Student: How can a nanobody cover a surface that mixes nonpolar side chains, exposed backbone and clustered lysines? The target is a Faecalibaculum protein with a PD1-like DNA-binding motif.

Target: METKRTANCLVIRLDPGEELINSLLTACQEHDIHCAQITGIGAAKKITCGVFDPKTREYHSEKFKGIFEITSLNGTITTMDGGLYPHIHVTFADEKYKVRGGHLNKCVISATAEIVLMILDLEIDRQASQEVGLNLFRF

Starting nanobody: EVQLVESGGGLVQPGGSLTLSCAASGFTFSDYSMAWYRQAPGKKRELVAYIDTEDTSPYMKSVKGRFTISRDNAKNSVYLQMNSLRAEDTAVYYCAAFNYWTQDYYWGQGTLVTVSS

This is the structural model for those sequences.
Amino acid sequence: METKRTANCLVIRLDPGEELINSLLTACQEHDIHCAQITGIGAAKKITCGVFDPKTREYHSEKFKGIFEITSLNGTITTMDGGLYPHIHVTFADEKYKVRGGHLNKCVISATAEIVLMILDLEIDRQASQEVGLNLFRF
Amino acid sequence: EVQLVESGGGLVQPGGSLTLSCAASGFTFSDYSMAWYRQAPGKKRELVAYIDTEDTSPYMKSVKGRFTISRDNAKNSVYLQMNSLRAEDTAVYYCAAFNYWTQDYYWGQGTLVTVSS
Repeated sequence: METKRTANCLVIRLDPGEELINSLLTACQEHDIHCAQITGIGAAKKITCGVFDPKTREYHSEKFKGIFEITSLNGTITTMDGGLYPHIHVTFADEKYKVRGGHLNKCVISATAEIVLMILDLEIDRQASQEVGLNLFRF
Repeated sequence: EVQLVESGGGLVQPGGSLTLSCAASGFTFSDYSMAWYRQAPGKKRELVAYIDTEDTSPYMKSVKGRFTISRDNAKNSVYLQMNSLRAEDTAVYYCAAFNYWTQDYYWGQGTLVTVSS
């Protein structure tokens, strides 16, 4: 992983075999980043993602292994209970251009990923919501 | 009842080594990512190491290559091998477990590591 910091941005290149969430958490810790927007693209060989069903309060997840283009990577870095809290959604296409996506749990890079963190000058925590069944932004 | 119980903390000389352990119960351990955080007096809690659910991967995102995280799903345990310890590593070390699907986020009570000559 290689990084370059400018004003309010951290530009990140992920390399083959690196895991996206672990790499982002490491970069945020090294650069003292606690609140940021995530955007990116890349190529992956393993993706675990899913969807939340608000009626059952269950995630429906699937593991994908193959040749993937990460066409959209969007999310936030916030905090919860003193720890970093990454929240990322992904869309990706396979070699037949079939598109899938969801809430990202794991992404192993096959070739490269290009990620930008837009660093926000504020602190946003997370709070569990019994009504929604998710950890919401706390203002 | 969910519990994360850290152990292995103590007093060590500079340049020494310690292994921290975290025993988990009350949840399906293999479904959770695990992390070690630390907090020195008067400082913010900081991430030390992270390991996902499926891989005891050699991808070491540790404090400048001195620390190694590993997990044993059969023993419901996560470990932090700390080598070449320095005085600035003195802190309370916390085990954390999280599952972004279920939104569960659990913390242990911490174990004190003191590096002193």

Tutor: We can compare variants, each against the best so far, the working design. Structures and outcomes alike are computed, so a prediction rather than an assay decides each comparison. Numbering runs sequentially along each chain, without an antibody scheme.

Student: Is W101I, in CDR3, a gain-of-affinity substitution?

Tutor: No, predicted affinity is about unchanged. Trp101 spreads across target residues including Cys49, Tyr59, Ser61, His103 and Asn105. Isoleucine touches only Tyr59 and Asn105 and loses a backbone hydrogen bond to Tyr59, so the broad indole seems dispensable.

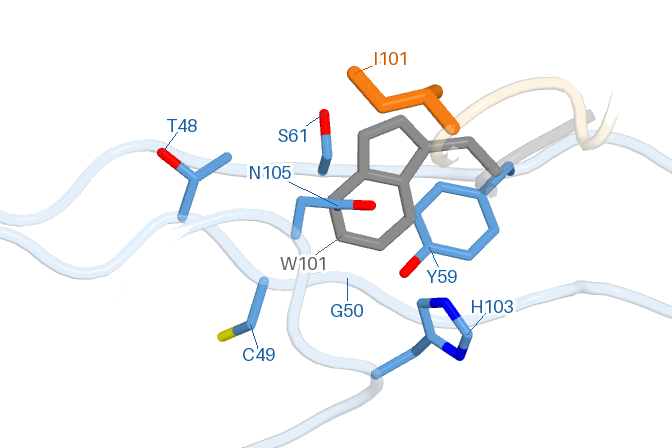
W101I is shown with the old side chain gray, the new one orange, and target residues including Tyr59 and Asn105 blue. These views use one predicted model apiece and draw its polar contacts as dashes; the text goes by what most predictions agree on, which may be fewer bonds.

Student: Is the W101L variant a stronger binder than the working design?

Tutor: No, it is predicted to be equivalent. Leucine keeps that backbone bond and still reaches target Cys49, Tyr59, Ser61 and Asn105. Preserving more of tryptophan's footprint brings no advantage, and the starting sequence stays.

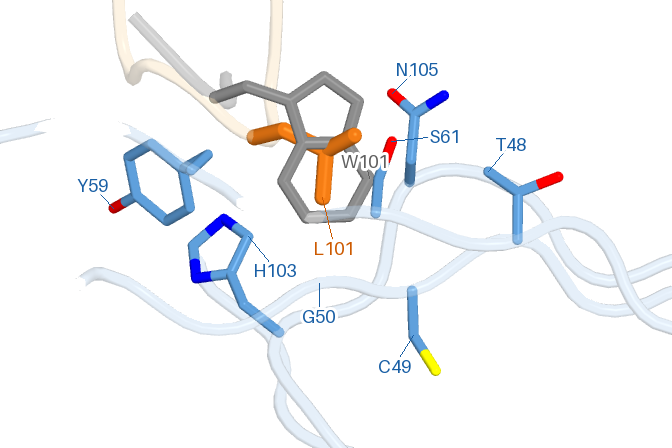
W101L is shown near target Cys49, Tyr59, Ser61 and Asn105.

Student: Is D52Y+W101N a weaker or stronger partner?

Tutor: Weaker, the prediction suggests. It removes both the indole and the CDR2 carboxylate that pairs with target Lys106. Neither new residue can be placed reliably, so the contacts cannot tell us which substitution is responsible.

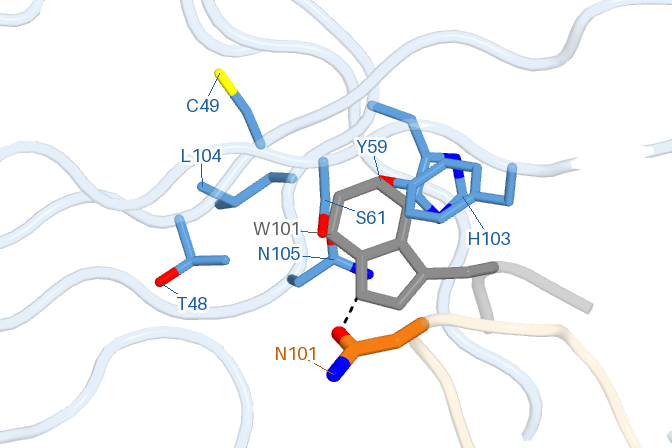
W101N is shown near target Tyr59, His103 and Asn105.

Student: How would W101A change the interaction?

Tutor: It is predicted to strengthen it, and this becomes the working design. Of tryptophan's contacts, alanine retains only packing against target Tyr59. That alone does not explain the gain; perhaps a small side chain lets the loop settle more comfortably.

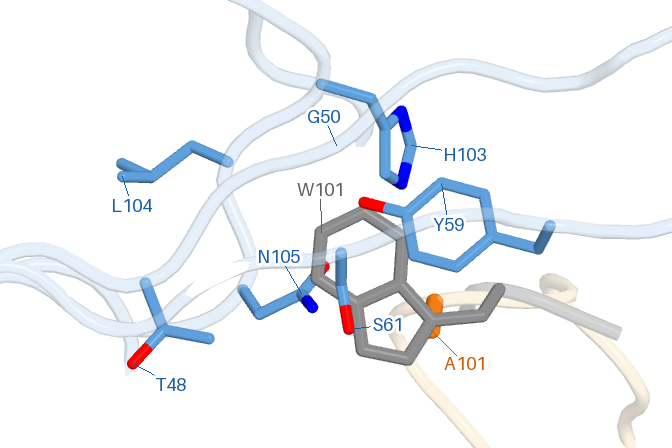
W101A is shown near target Tyr59, Ser61 and His103.

Student: Would you expect Y100F, next door, to loosen the hold?

Tutor: No, the modelled hold is about the same. Either ring rests against target Ile21, Pro86 and Asn105, while the backbone bonds to target His103. The hydroxyl appears to contribute little.

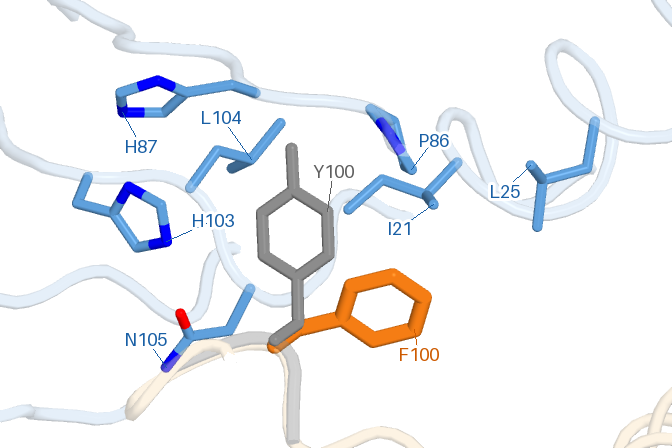
Y100F is shown near target Ile21, Pro86 and Asn105.

Student: Does F98I, also in CDR3, give the target a stronger partner?

Tutor: No, an equivalent one is predicted. Phe98 lies against target Tyr85, whereas isoleucine finds no lasting contact, and binder Gln103 also stops packing there. These contacts seem expendable in this setting, though Phe98 stays.

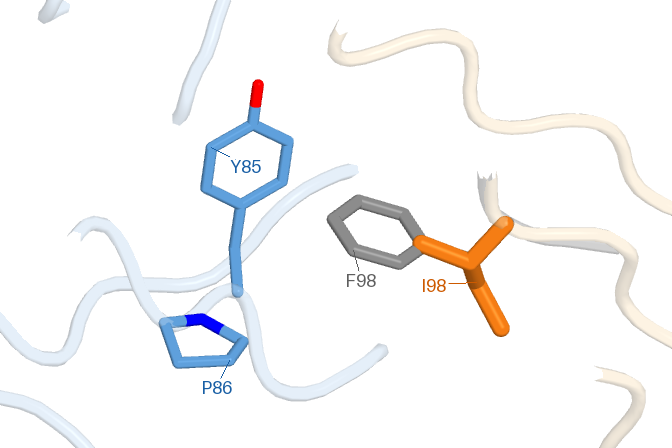
F98I is shown near target Tyr85 and Pro86.

Student: Does D52W gain affinity?

Tutor: No, it reduces predicted affinity. Tryptophan leans on target Glu19 and Lys106 but cannot replace aspartate's salt bridge to that lysine. Framework contacts with target Leu84, Gln29 and Glu30 also disappear. Lost charge pairing, added bulk or both may be responsible.

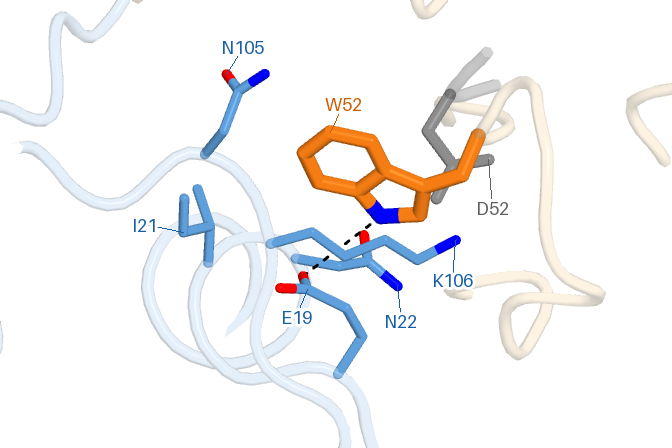
D52W is shown near target Glu19 and Lys106.

Student: Is P58N+D104Y a stronger binder than the working design?

Tutor: No, it is computed to be equivalent and is not kept. In CDR2, Asn58 trades proline's packing against target Asn22 for a hydrogen bond to Thr26 on the same helix. In CDR3, position 104 only grazes target Asn135 with either side chain.

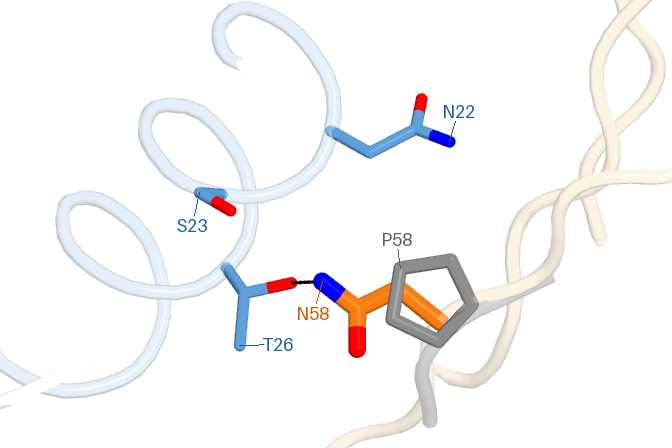
P58N is shown near target Asn22, Ser23 and Thr26.

Student: Is Y100M a weaker or stronger partner?

Tutor: Much stronger, according to the prediction, so it joins W101A in the working design. Methionine keeps tyrosine's contacts with target Ile21, Pro86, His103 and Asn105 and adds a backbone hydrogen bond to Asn105. Nearby, binder Ala101 gains a backbone bond to target His103, and binder Gln103 trades a bond to target Tyr85 for one to the Pro86 backbone. A flexible nonpolar chain may fill the site while letting the loop approach more closely than a ring allows.

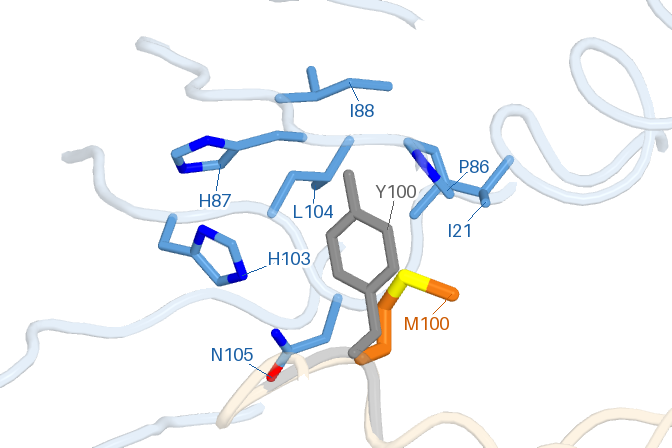
Y100M is shown near target Ile21, Pro86, His103 and Asn105.

Student: How would M100K change the interaction?

Tutor: It is expected to weaken it. Lysine still reaches target Ile21 and adds a hydrogen bond to Asn22, but loses Pro86 and the backbone bond to Asn105. Its charged tip probably suits this partly nonpolar site poorly.

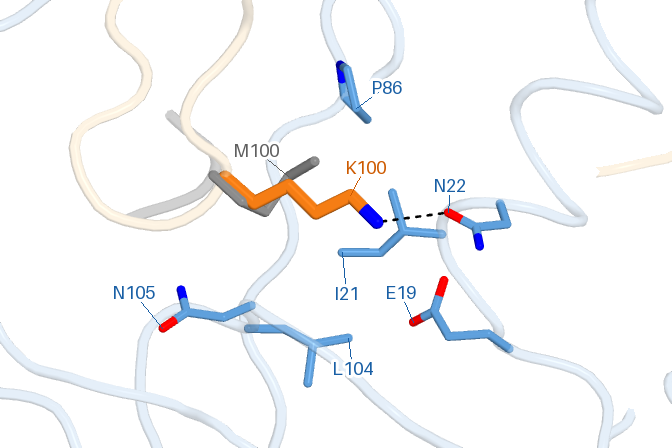
M100K is shown near target Ile21, Asn22, Pro86 and Asn105.

Student: Would you expect S57T+P58S, in CDR2, to loosen the hold?

Tutor: No, the modelled hold tightens, and both are carried forward. Ser58 keeps proline's packing against target Asn22 while hydrogen bonding to Thr26. Thr57 just brushes Asn22, where Ser57 has no stable contact. Binder Thr56 also gains a bond to target Lys106, although some other contacts lapse. Serine's combination of packing and bonding is a plausible explanation, but neither substitution is tested alone.

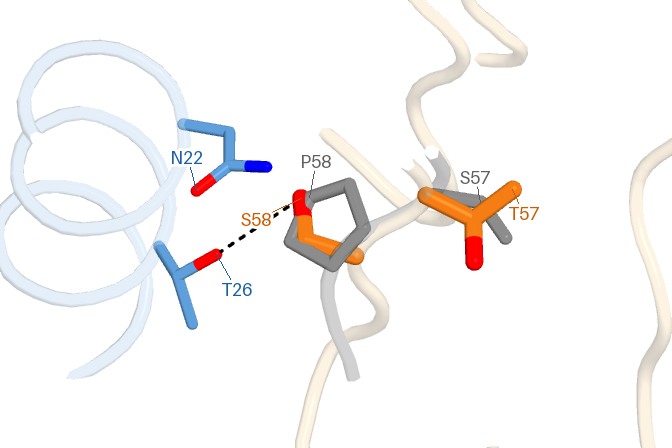
S57T+P58S is shown near target Asn22 and Thr26.

Student: Does F98L+Y105N give the target a stronger partner?

Tutor: No, a weaker one is predicted. Both CDR3 positions lose target Tyr85. Leu98 keeps only target Pro86, and Asn105 only target Met80, giving up tyrosine's contact with Gly83 and its bond to the Leu84 backbone. The earlier tolerance of F98I points toward Y105N, without isolating it.

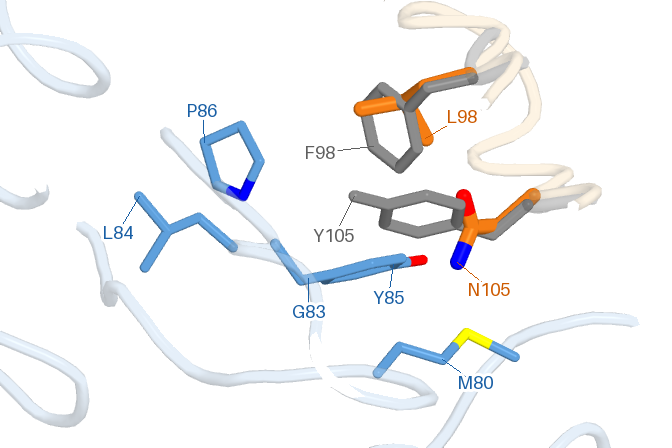
F98L+Y105N is shown near target Met80, Leu84, Tyr85 and Pro86.

Student: Is M100S a gain-of-affinity substitution?

Tutor: No, predicted affinity falls sharply. Serine preserves the backbone bonds to target His103 and Asn105 and adds another bond to Asn105, but cannot reach Ile21 or Pro86. Hydrogen bonding apparently cannot compensate for that nonpolar packing.

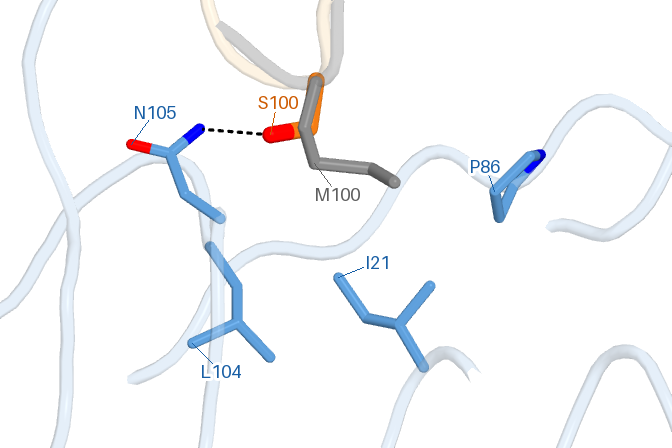
M100S is shown near target Ile21, Pro86 and Asn105.

Student: Is M100N a stronger binder than the working design?

Tutor: No, it is computed to be weaker. Asparagine also keeps the backbone bonds, and its side chain bonds to the backbone of target Asn105. Again methionine's contacts with Ile21 and Pro86 vanish, supporting the same inference.

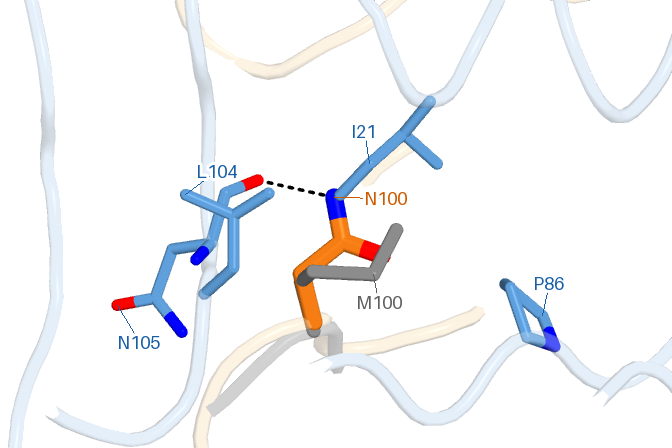
M100N is shown near target Ile21, Pro86 and Asn105.

Student: Is S58Y+M100F a weaker or stronger partner?

Tutor: Far weaker, it appears from the prediction. Tyr58 lies against target Thr26 and Gln29, losing serine's Asn22 contact and Thr26 hydrogen bond. Phe100 retains methionine's packing partners but loses the backbone bond to target Asn105. Framework contacts with target Leu25 and Glu30 go too. The added bulk may shift the binder, though each substitution's share is unknown.

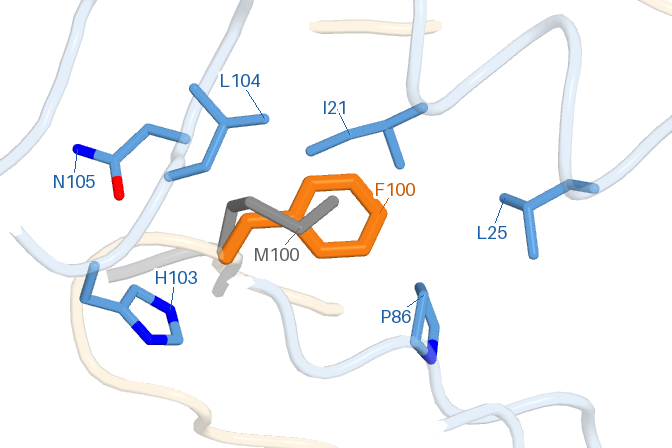
M100F is shown near target Ile21, Pro86, His103 and Asn105.

Student: How would S33N, in CDR1, change the interaction?

Tutor: It likely wouldn't, by the prediction. Neither serine nor asparagine makes a persistent target contact here, and Ser33 stays.

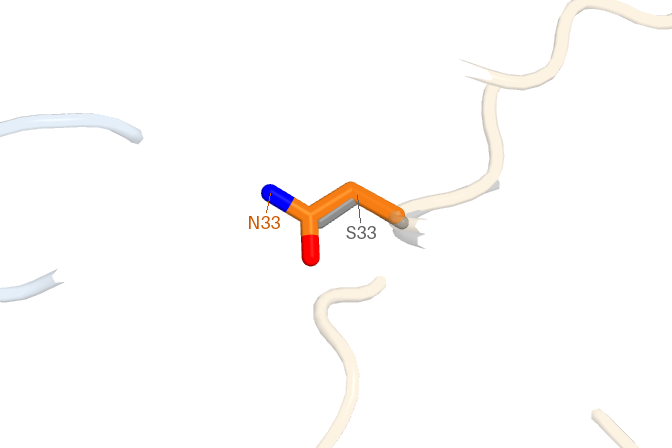
S33N is shown with no target residue close enough to be drawn.

Student: Which design ranks highest overall?

Tutor: S57T+P58S+Y100M+W101A, which ranks far above the start and has a confidently predicted interface.

Its sequence: EVQLVESGGGLVQPGGSLTLSCAASGFTFSDYSMAWYRQAPGKKRELVAYIDTEDTTSYMKSVKGRFTISRDNAKNSVYLQMNSLRAEDTAVYYCAAFNMATQDYYWGQGTLVTVSS

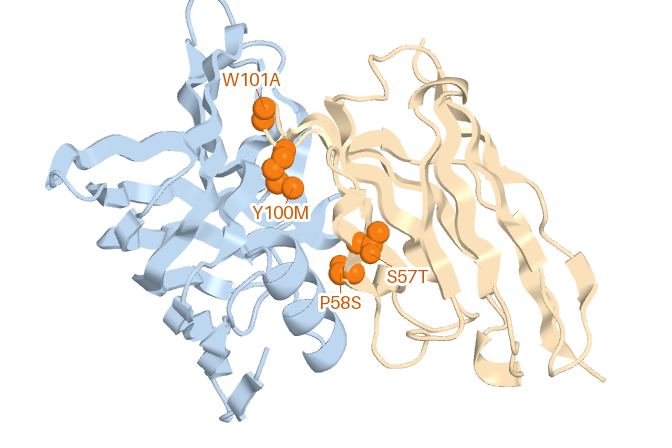
The whole complex is shown with the target pale blue, the binder pale orange, and the side chains changed by S57T+P58S+Y100M+W101A as orange spheres.

Student: What does this target want from a binder?

Tutor: In CDR3, the predictions favor flexible, nonpolar methionine at 100, reaching target Ile21 and Pro86 while its backbone bonds to His103 and Asn105. They favor small alanine at 101 and, less certainly, tyrosine at 105 against target Met80 and Tyr85.

In CDR2, they favor aspartate at 52 facing target Lys106, and small, polar serine at 58, together with Thr57, beside the target helix. Binder Glu54 pairs with the target's lysine cluster, and framework Tyr37, Leu47 and Trp107 add packing, though these positions are never varied.

They disfavor aromatic bulk at 52, charged or short polar side chains at 100, and removing the rings at 98 and 105 together. Rings at 100 and large side chains at 101 also fall short of the preferred choices.